User: The target is an HTH cro/C1-type domain-containing protein from Eubacteriales.

Target sequence: MPKEQIVCRRLKGLMAENDITVQNLSKKMGISEELLEQKINGGCDWLFVETMFIVKEFGFSEVKEVFPELY

Starting antibody Fv: VH: EVKLQESGPGLVAPSQSLSITCTVSGFSYIPYVDNWVRQPPGKGLEWLGMITYDGAEYYNSALKSRLSISKDNSKSQVFLKMNSLQTDDTARYYCARYESDPEQHLGTYWGQGTSVTVSS VL: DIELTQSPASLAVSLGQRATISCRASKSIKKGGGKRMFWYQQKPGQPPKLLIYLASKRASGVPDRFWGSGSGTDFTLNIHPVEEEDAATYYCQHPYDFRSTFGAGTKLEIK

Here is the predicted structure of the unmutated complex.
Amino acid sequence: MPKEQIVCRRLKGLMAENDITVQNLSKKMGISEELLEQKINGGCDWLFVETMFIVKEFGFSEVKEVFPELY
Amino acid sequence: EVKLQESGPGLVAPSQSLSITCTVSGFSYIPYVDNWVRQPPGKGLEWLGMITYDGAEYYNSALKSRLSISKDNSKSQVFLKMNSLQTDDTARYYCARYESDPEQHLGTYWGQGTSVTVSS
Amino acid sequence: DIELTQSPASLAVSLGQRATISCRASKSIKKGGGKRMFWYQQKPGQPPKLLIYLASKRASGVPDRFWGSGSGTDFTLNIHPVEEEDAATYYCQHPYDFRSTFGAGTKLEIK
């Protein structure tokens, strides 16, 4: 891999803590499970509106509370 | 598909307040965010703030004390209020909606802007 | 807040040649991280139009002669071949943490 992929470990932890699956979250976002999995594991980039949606779904008010790896 | 139109006062005296309405029509995907951006004559773009689809407000830190953004979903309107206007607040004011559609394209929609002149 | 420095402030390019516009962020989001750079075109009397998002993805209807690259702190917008209608001011934008910042702009003129 010539370039570091950013894995969203904080989001993964929050999903596990709240029993939220990739299937559940992808359905709320209106995207495929495969695409969401790629975004979480750094294989595809996030749109900022997507990160904003997820932050609010977990009840936070700042992106870095859910996505510290993107800072 | 999404269309935005700004409506404002045109001319405002110094020290007064500015109120601008952004009327949105067309279908929008959730999530979206509505931004306010201004542009002084002959100068660049300055981001003022945003309001999210669910009503949370965020502001340019340098202007926060003078700004208020709100919305009325029943009328599909977004509002900008700015207090204590000075002549350097003269600018074209834009509203813009950013959204992500199911095909993962970023949709951005801008109004034509409304000109505001702050003059005695 | 993150500051964006665009260079050059203006440039003049002959038809058919390549224009390269740079945008540098005052800090990187993370190692290997930030592709959150948008590029806009603004023609006189018009609102800005999105050209590029996520540093390199073209917005709908944008011709292939526009392309972006970069990550972290250093980003470029390229236009090749330059056509007459490309005379405009170009802005980079970085949305972050429910905030957003624009670069100061780069004016492209056709000589």

Reply: All the structures and binding effects that follow come from computation, not measurement.

User: Numbering each chain sequentially, what happens with VH Y53W, VL Y53R and VL D97P together?

Reply: This variant is predicted to bind worse. The edits lie in CDR-H2, the VL framework and CDR-L3. Neither it nor the starting design can be placed reliably on the target, so contacts offer no explanation. The start remains the running best.

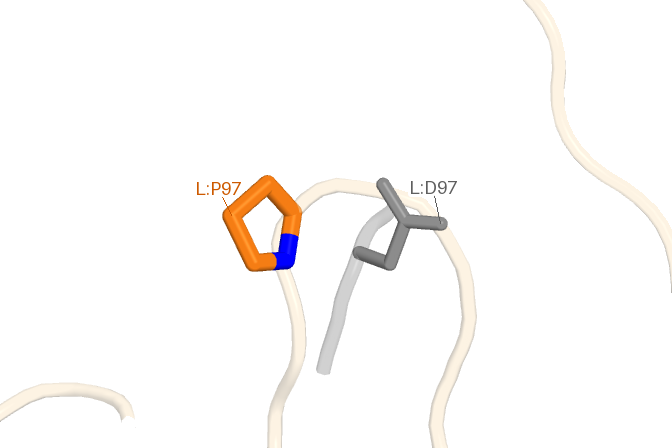
VL D97P, with the old binder laid onto the new pose: old side chain gray, new one orange, and no target residue (blue in other close-ups) near enough to draw. Each close-up shows one of several predicted models, with close polar atoms joined by dashes; the text counts only contacts that most of the models share.

User: What about VH L106F?

Reply: Predicted binding is improved, and the edit is carried forward. The complex now has a credible pose, although F106, in CDR-H3, only grazes target V49. So light a contact hardly explains the gain.

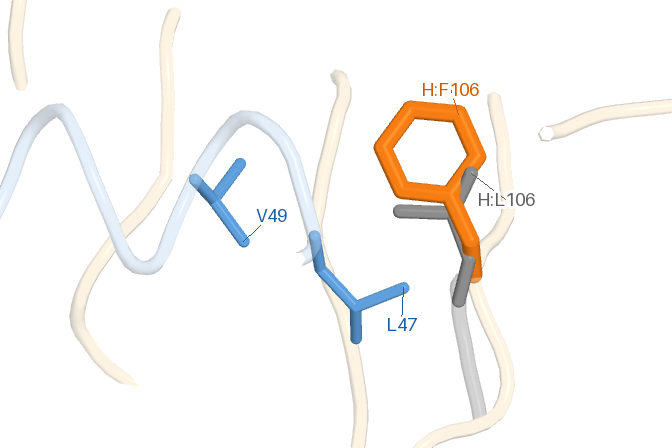
VH L106F beside target L47 and V49.

User: And VL K35N?

Reply: The predicted effect is negative, so K35 stays. This CDR-L1 lysine forms a salt bridge with target D45, despite lying near the like-charged target K3. With neutral asparagine the pose becomes uncertain, suggesting that the attraction outweighs the repulsion.

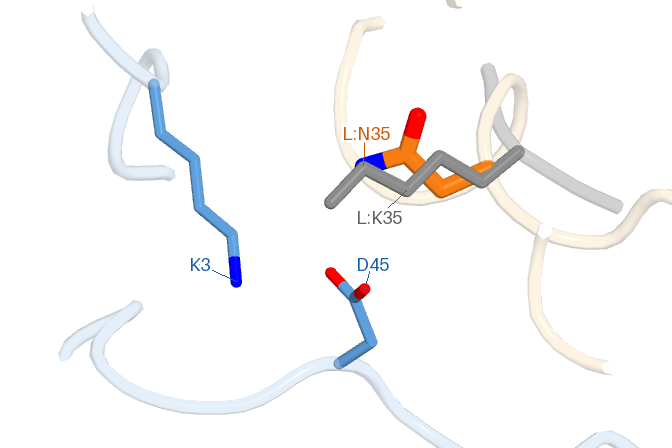
VL K35N with target K3 and D45.

User: How do VH D54R, VL Y53D and VL L54V fare?

Reply: They are predicted to be severely damaging and are dropped. In the running best, VH D54 lies against target K56, while VL Y53 and L54 both cover target L47. The variant has no dependable pose. Placing arginine near a lysine and stripping hydrophobic cover from a leucine could both hurt, but their effects cannot be separated.

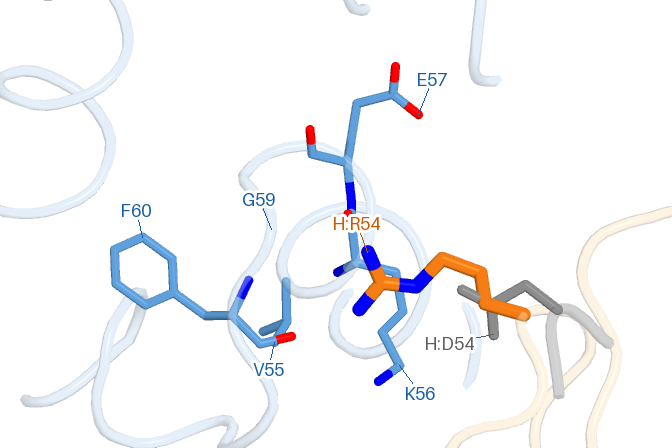
VH D54R laid onto the earlier design's pose, near target V55, K56 and E57.

User: What does VL P95F do?

Reply: The calculation favors it, making this the running best. Proline and phenylalanine at this CDR-L3 position both meet target F48, and VL R36 now reaches F48 too. The larger aromatic side chain probably makes a better partner for the target's ring.

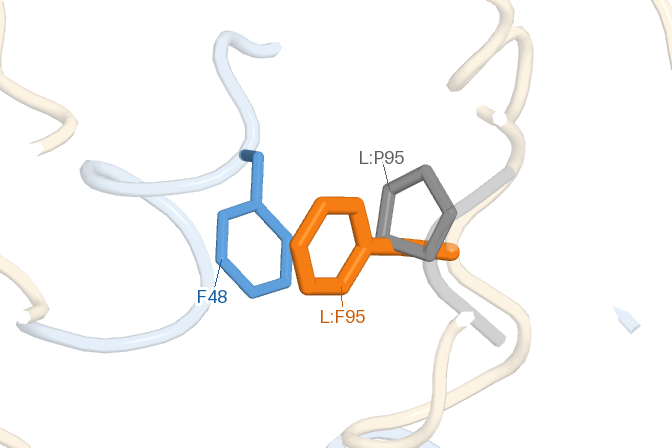
VL P95F next to target F48.

User: What about VH A56D with VL G32K and F98Y?

Reply: Predicted binding is reduced, and none is kept. VH D56 turns a faint contact with target K56 into a salt bridge, and VL position 32 brushes target L70 instead of D45. VL Y98 retains target M52, E62 and V63 but loses the phenylalanine's contacts with F48, V55 and S61. VH T52 and Y53 also leave target M52. These losses may outweigh the salt bridge and other new VH contacts, though no edit is isolated.

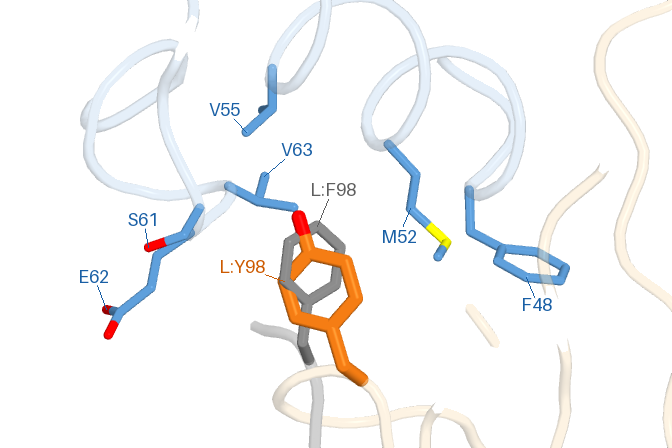
VL F98Y among target F48, M52, V55, S61, E62 and V63.

User: And VL R36Q?

Reply: This variant is predicted to bind far better and becomes the running best. The CDR-L1 arginine hydrogen-bonds to target T51; glutamine bonds to the backbone of target W46 instead, while staying against F48. VL Y96 also gains contact with target K64. A shorter, neutral amide seems to suit this spot, where backbone is accessible beside hydrophobic side chains.

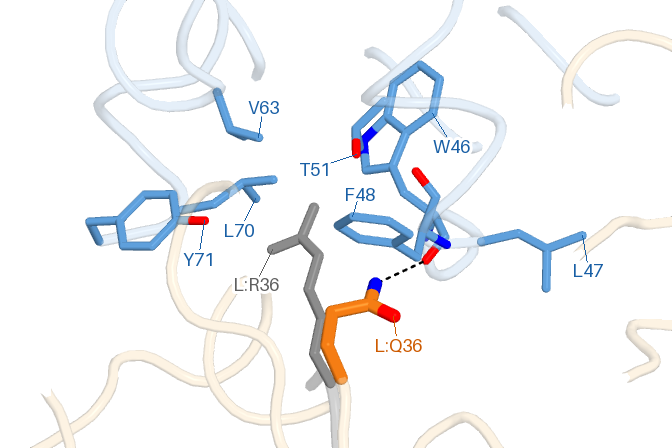
VL R36Q with target W46, L47, F48 and T51.

User: How does VH Y58I compare?

Reply: It is disfavored by the calculation, so Y58 stays. The CDR-H2 tyrosine rests against target S61 and hydrogen-bonds to its backbone and to target K56. Isoleucine's side chain can form neither bond and only skims target M52. VH T52 and Y53 lose contacts too, and gains in CDR-H1 apparently do not compensate.

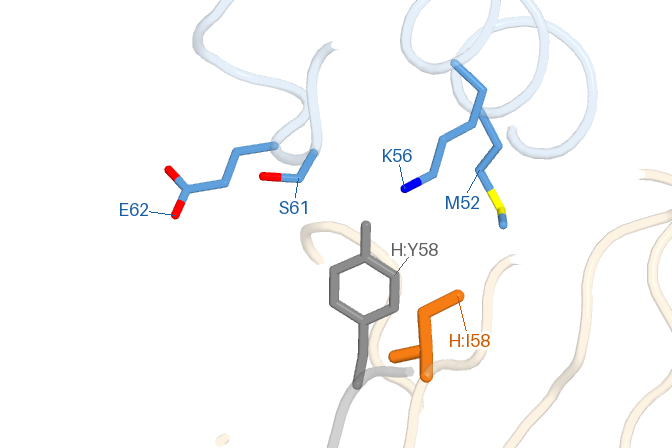
VH Y58I near target M52, K56, S61 and E62.

User: What if VH F106L restores the original leucine?

Reply: Predicted binding is essentially unchanged, and the running best keeps F106. Its faint contacts with target L47 and V49 disappear, as does a hydrogen bond from VL Y96 to target K64. Meanwhile VH D54 gains a salt bridge with target K56, and VH P31 reaches target M52. The earlier advantage of phenylalanine may depend on the surrounding sequence.

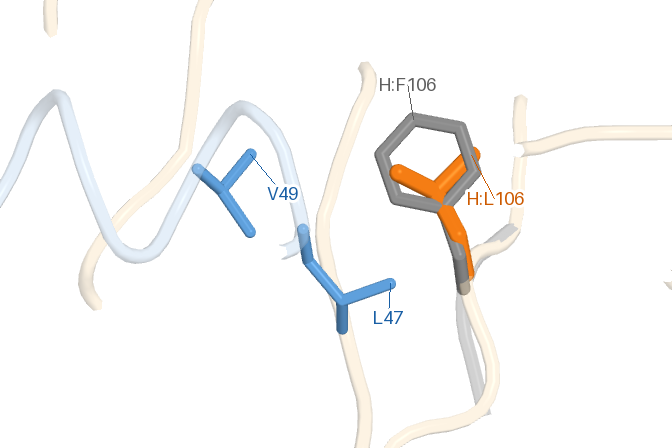
VH F106L beside target L47 and V49.

User: And VH Y58L?

Reply: The predicted effect is strongly negative, and the edit is discarded. Like isoleucine, leucine gives up the hydrogen bonds to target K56 and S61 for a glancing contact with M52. Both results suggest that tyrosine's reach and hydroxyl matter. Here VH Q104 also leaves target L47, but the contacts do not clearly explain the larger penalty.

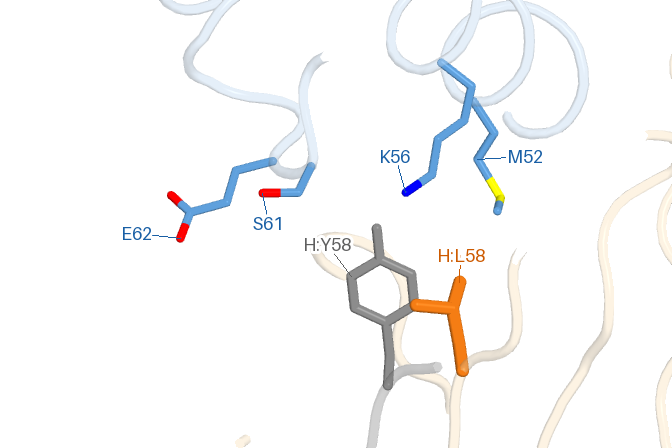
VH Y58L near target M52, K56, S61 and E62.

User: What comes of VH E99T and Q104D with VL G33M?

Reply: Together they are predicted to be advantageous, and all enter the running best. In CDR-H3, position 99 only brushes target V49 either way. D104 stays against target L35 and L47 but trades glutamine's hydrogen bonds to K39 and E50 for a salt bridge with K39, at the price of a like charge near E50. In CDR-L1, M33 keeps the backbone hydrogen bond to target L70 and adds packing against L70 and Y71. The charge pair and the added hydrophobic contact are both plausible contributors, but neither is tested alone.

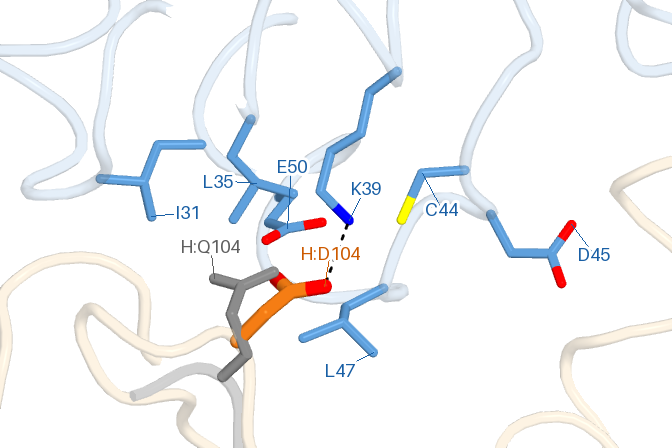
VH Q104D with target L35, K39, L47 and E50.

User: What about VH Y53S with VL F95W and D97S?

Reply: The combination is predicted to be tolerated, with no clear gain, so the running best stands. VH S53 loses tyrosine's packing against target M52, F53 and K56, and its hydrogen bonds to E57 and the F53 backbone. VL W95 reaches target M52 as well as F48. VL S97 leaves target Y71 and bonds to E62 and the V63 backbone. Gains in CDR-L3 may offset losses in CDR-H2.

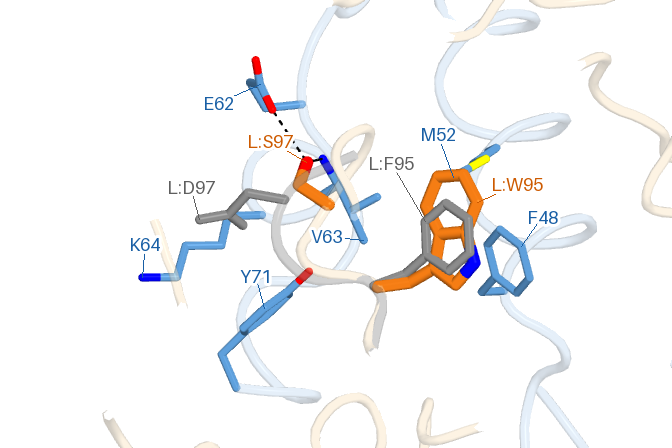
VL D97S and F95W with target F48, M52, E62, V63 and Y71.

User: How does VL K31E fare?

Reply: Predicted binding stays about the same, and K31 is retained. The CDR-L1 lysine lies along target I6, L70 and Y71, whereas glutamate makes no lasting contact. VL G32 loses its backbone bond to target L70, but VL K30 picks up Y71, perhaps compensating.

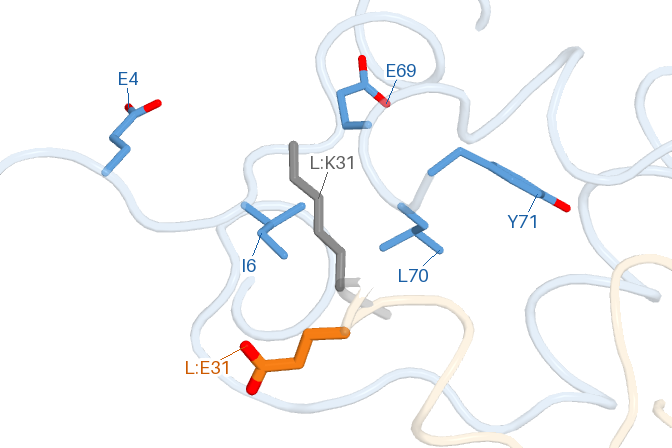
VL K31E near target I6, L70 and Y71.

User: And VL R99Y?

Reply: The predicted effect is neutral, so R99 stays. Neither side chain at this CDR-L3 position consistently engages the target, which probably explains the indifference. New contacts from VH Y58 to target K56 and from VL D97 to target V63 bring no evident benefit.

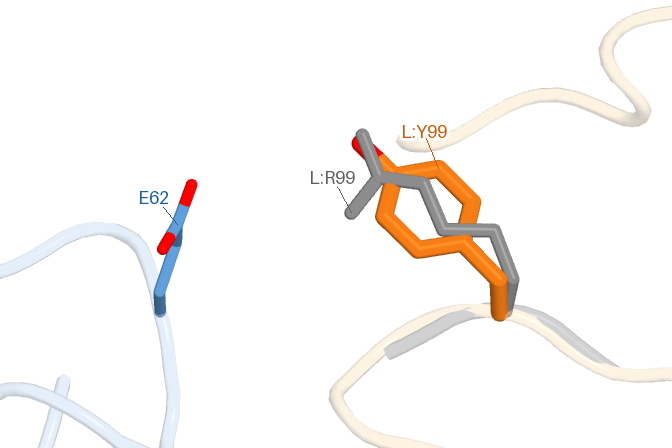
VL R99Y with target E62.

User: What does VH S100E do?

Reply: It is predicted to bind worse and is not kept. The small CDR-H3 serine just reaches target L47 and V49. Glutamate presses against target L47 and E50, bringing negative charges together, while VH D104 loses its contact with L47. Repulsion and crowding are likely causes.

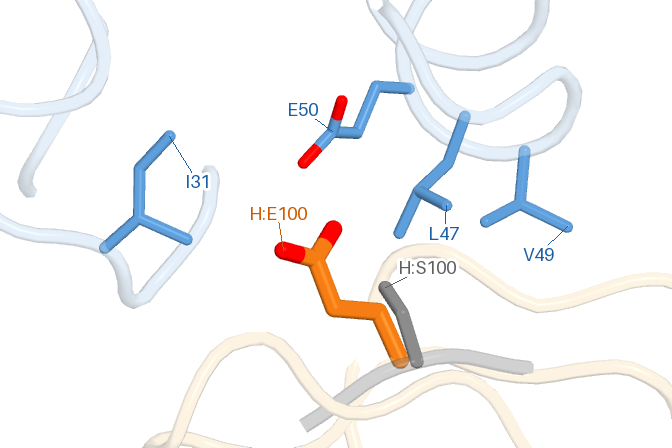
VH S100E among target I31, L47, V49 and E50.

User: Which design is best overall, and what does this target want from a binder?

Reply: The best carries VH E99T, Q104D and L106F with VL G33M, R36Q and P95F. It is predicted to bind far better than the start, with a confidently modelled interface.

Final sequence: VH: EVKLQESGPGLVAPSQSLSITCTVSGFSYIPYVDNWVRQPPGKGLEWLGMITYDGAEYYNSALKSRLSISKDNSKSQVFLKMNSLQTDDTARYYCARYTSDPEDHFGTYWGQGTSVTVSS VL: DIELTQSPASLAVSLGQRATISCRASKSIKKGMGKQMFWYQQKPGQPPKLLIYLASKRASGVPDRFWGSGSGTDFTLNIHPVEEEDAATYYCQHFYDFRSTFGAGTKLEIK

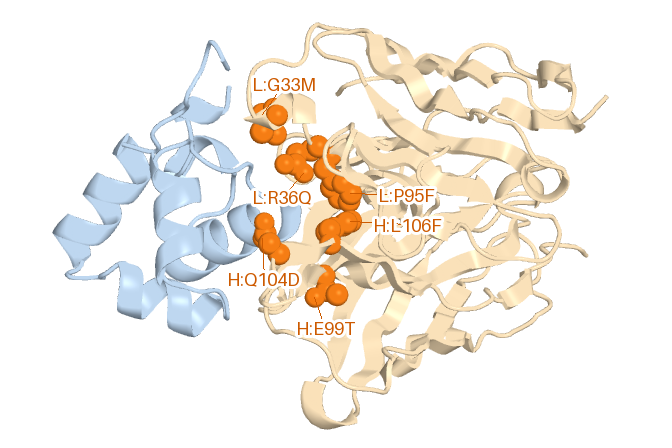
The whole final complex, with the target pale blue, the binder pale orange and side chains that differ from the start as orange spheres.

The predictions favor hydrophobic and aromatic cover for target L47, F48, V49 and M52. VL F95 and F98 meet F48, with F98 extending to M52, while VL Y53, VL L54 and the more replaceable VH F106 surround L47. VL M33 extends this cover to target L70 and Y71.

Around that patch, they favor well-matched polar groups: glutamine at VL 36 for the target's W46 and F48 backbone, tyrosine at VH 58 for target K56 and S61, and lysine at VL 35 for target D45. Aspartate at VH 104 pairs with target K39, though, like VL M33, it is supported only in combination.

They disfavor isoleucine or leucine at VH 58, asparagine at VL 35 and glutamate at VH 100 beside target E50. Combinations that alter VL F98 or the VL Y53 and L54 pair also fare poorly, whereas VL 31 and 99 appear open to change.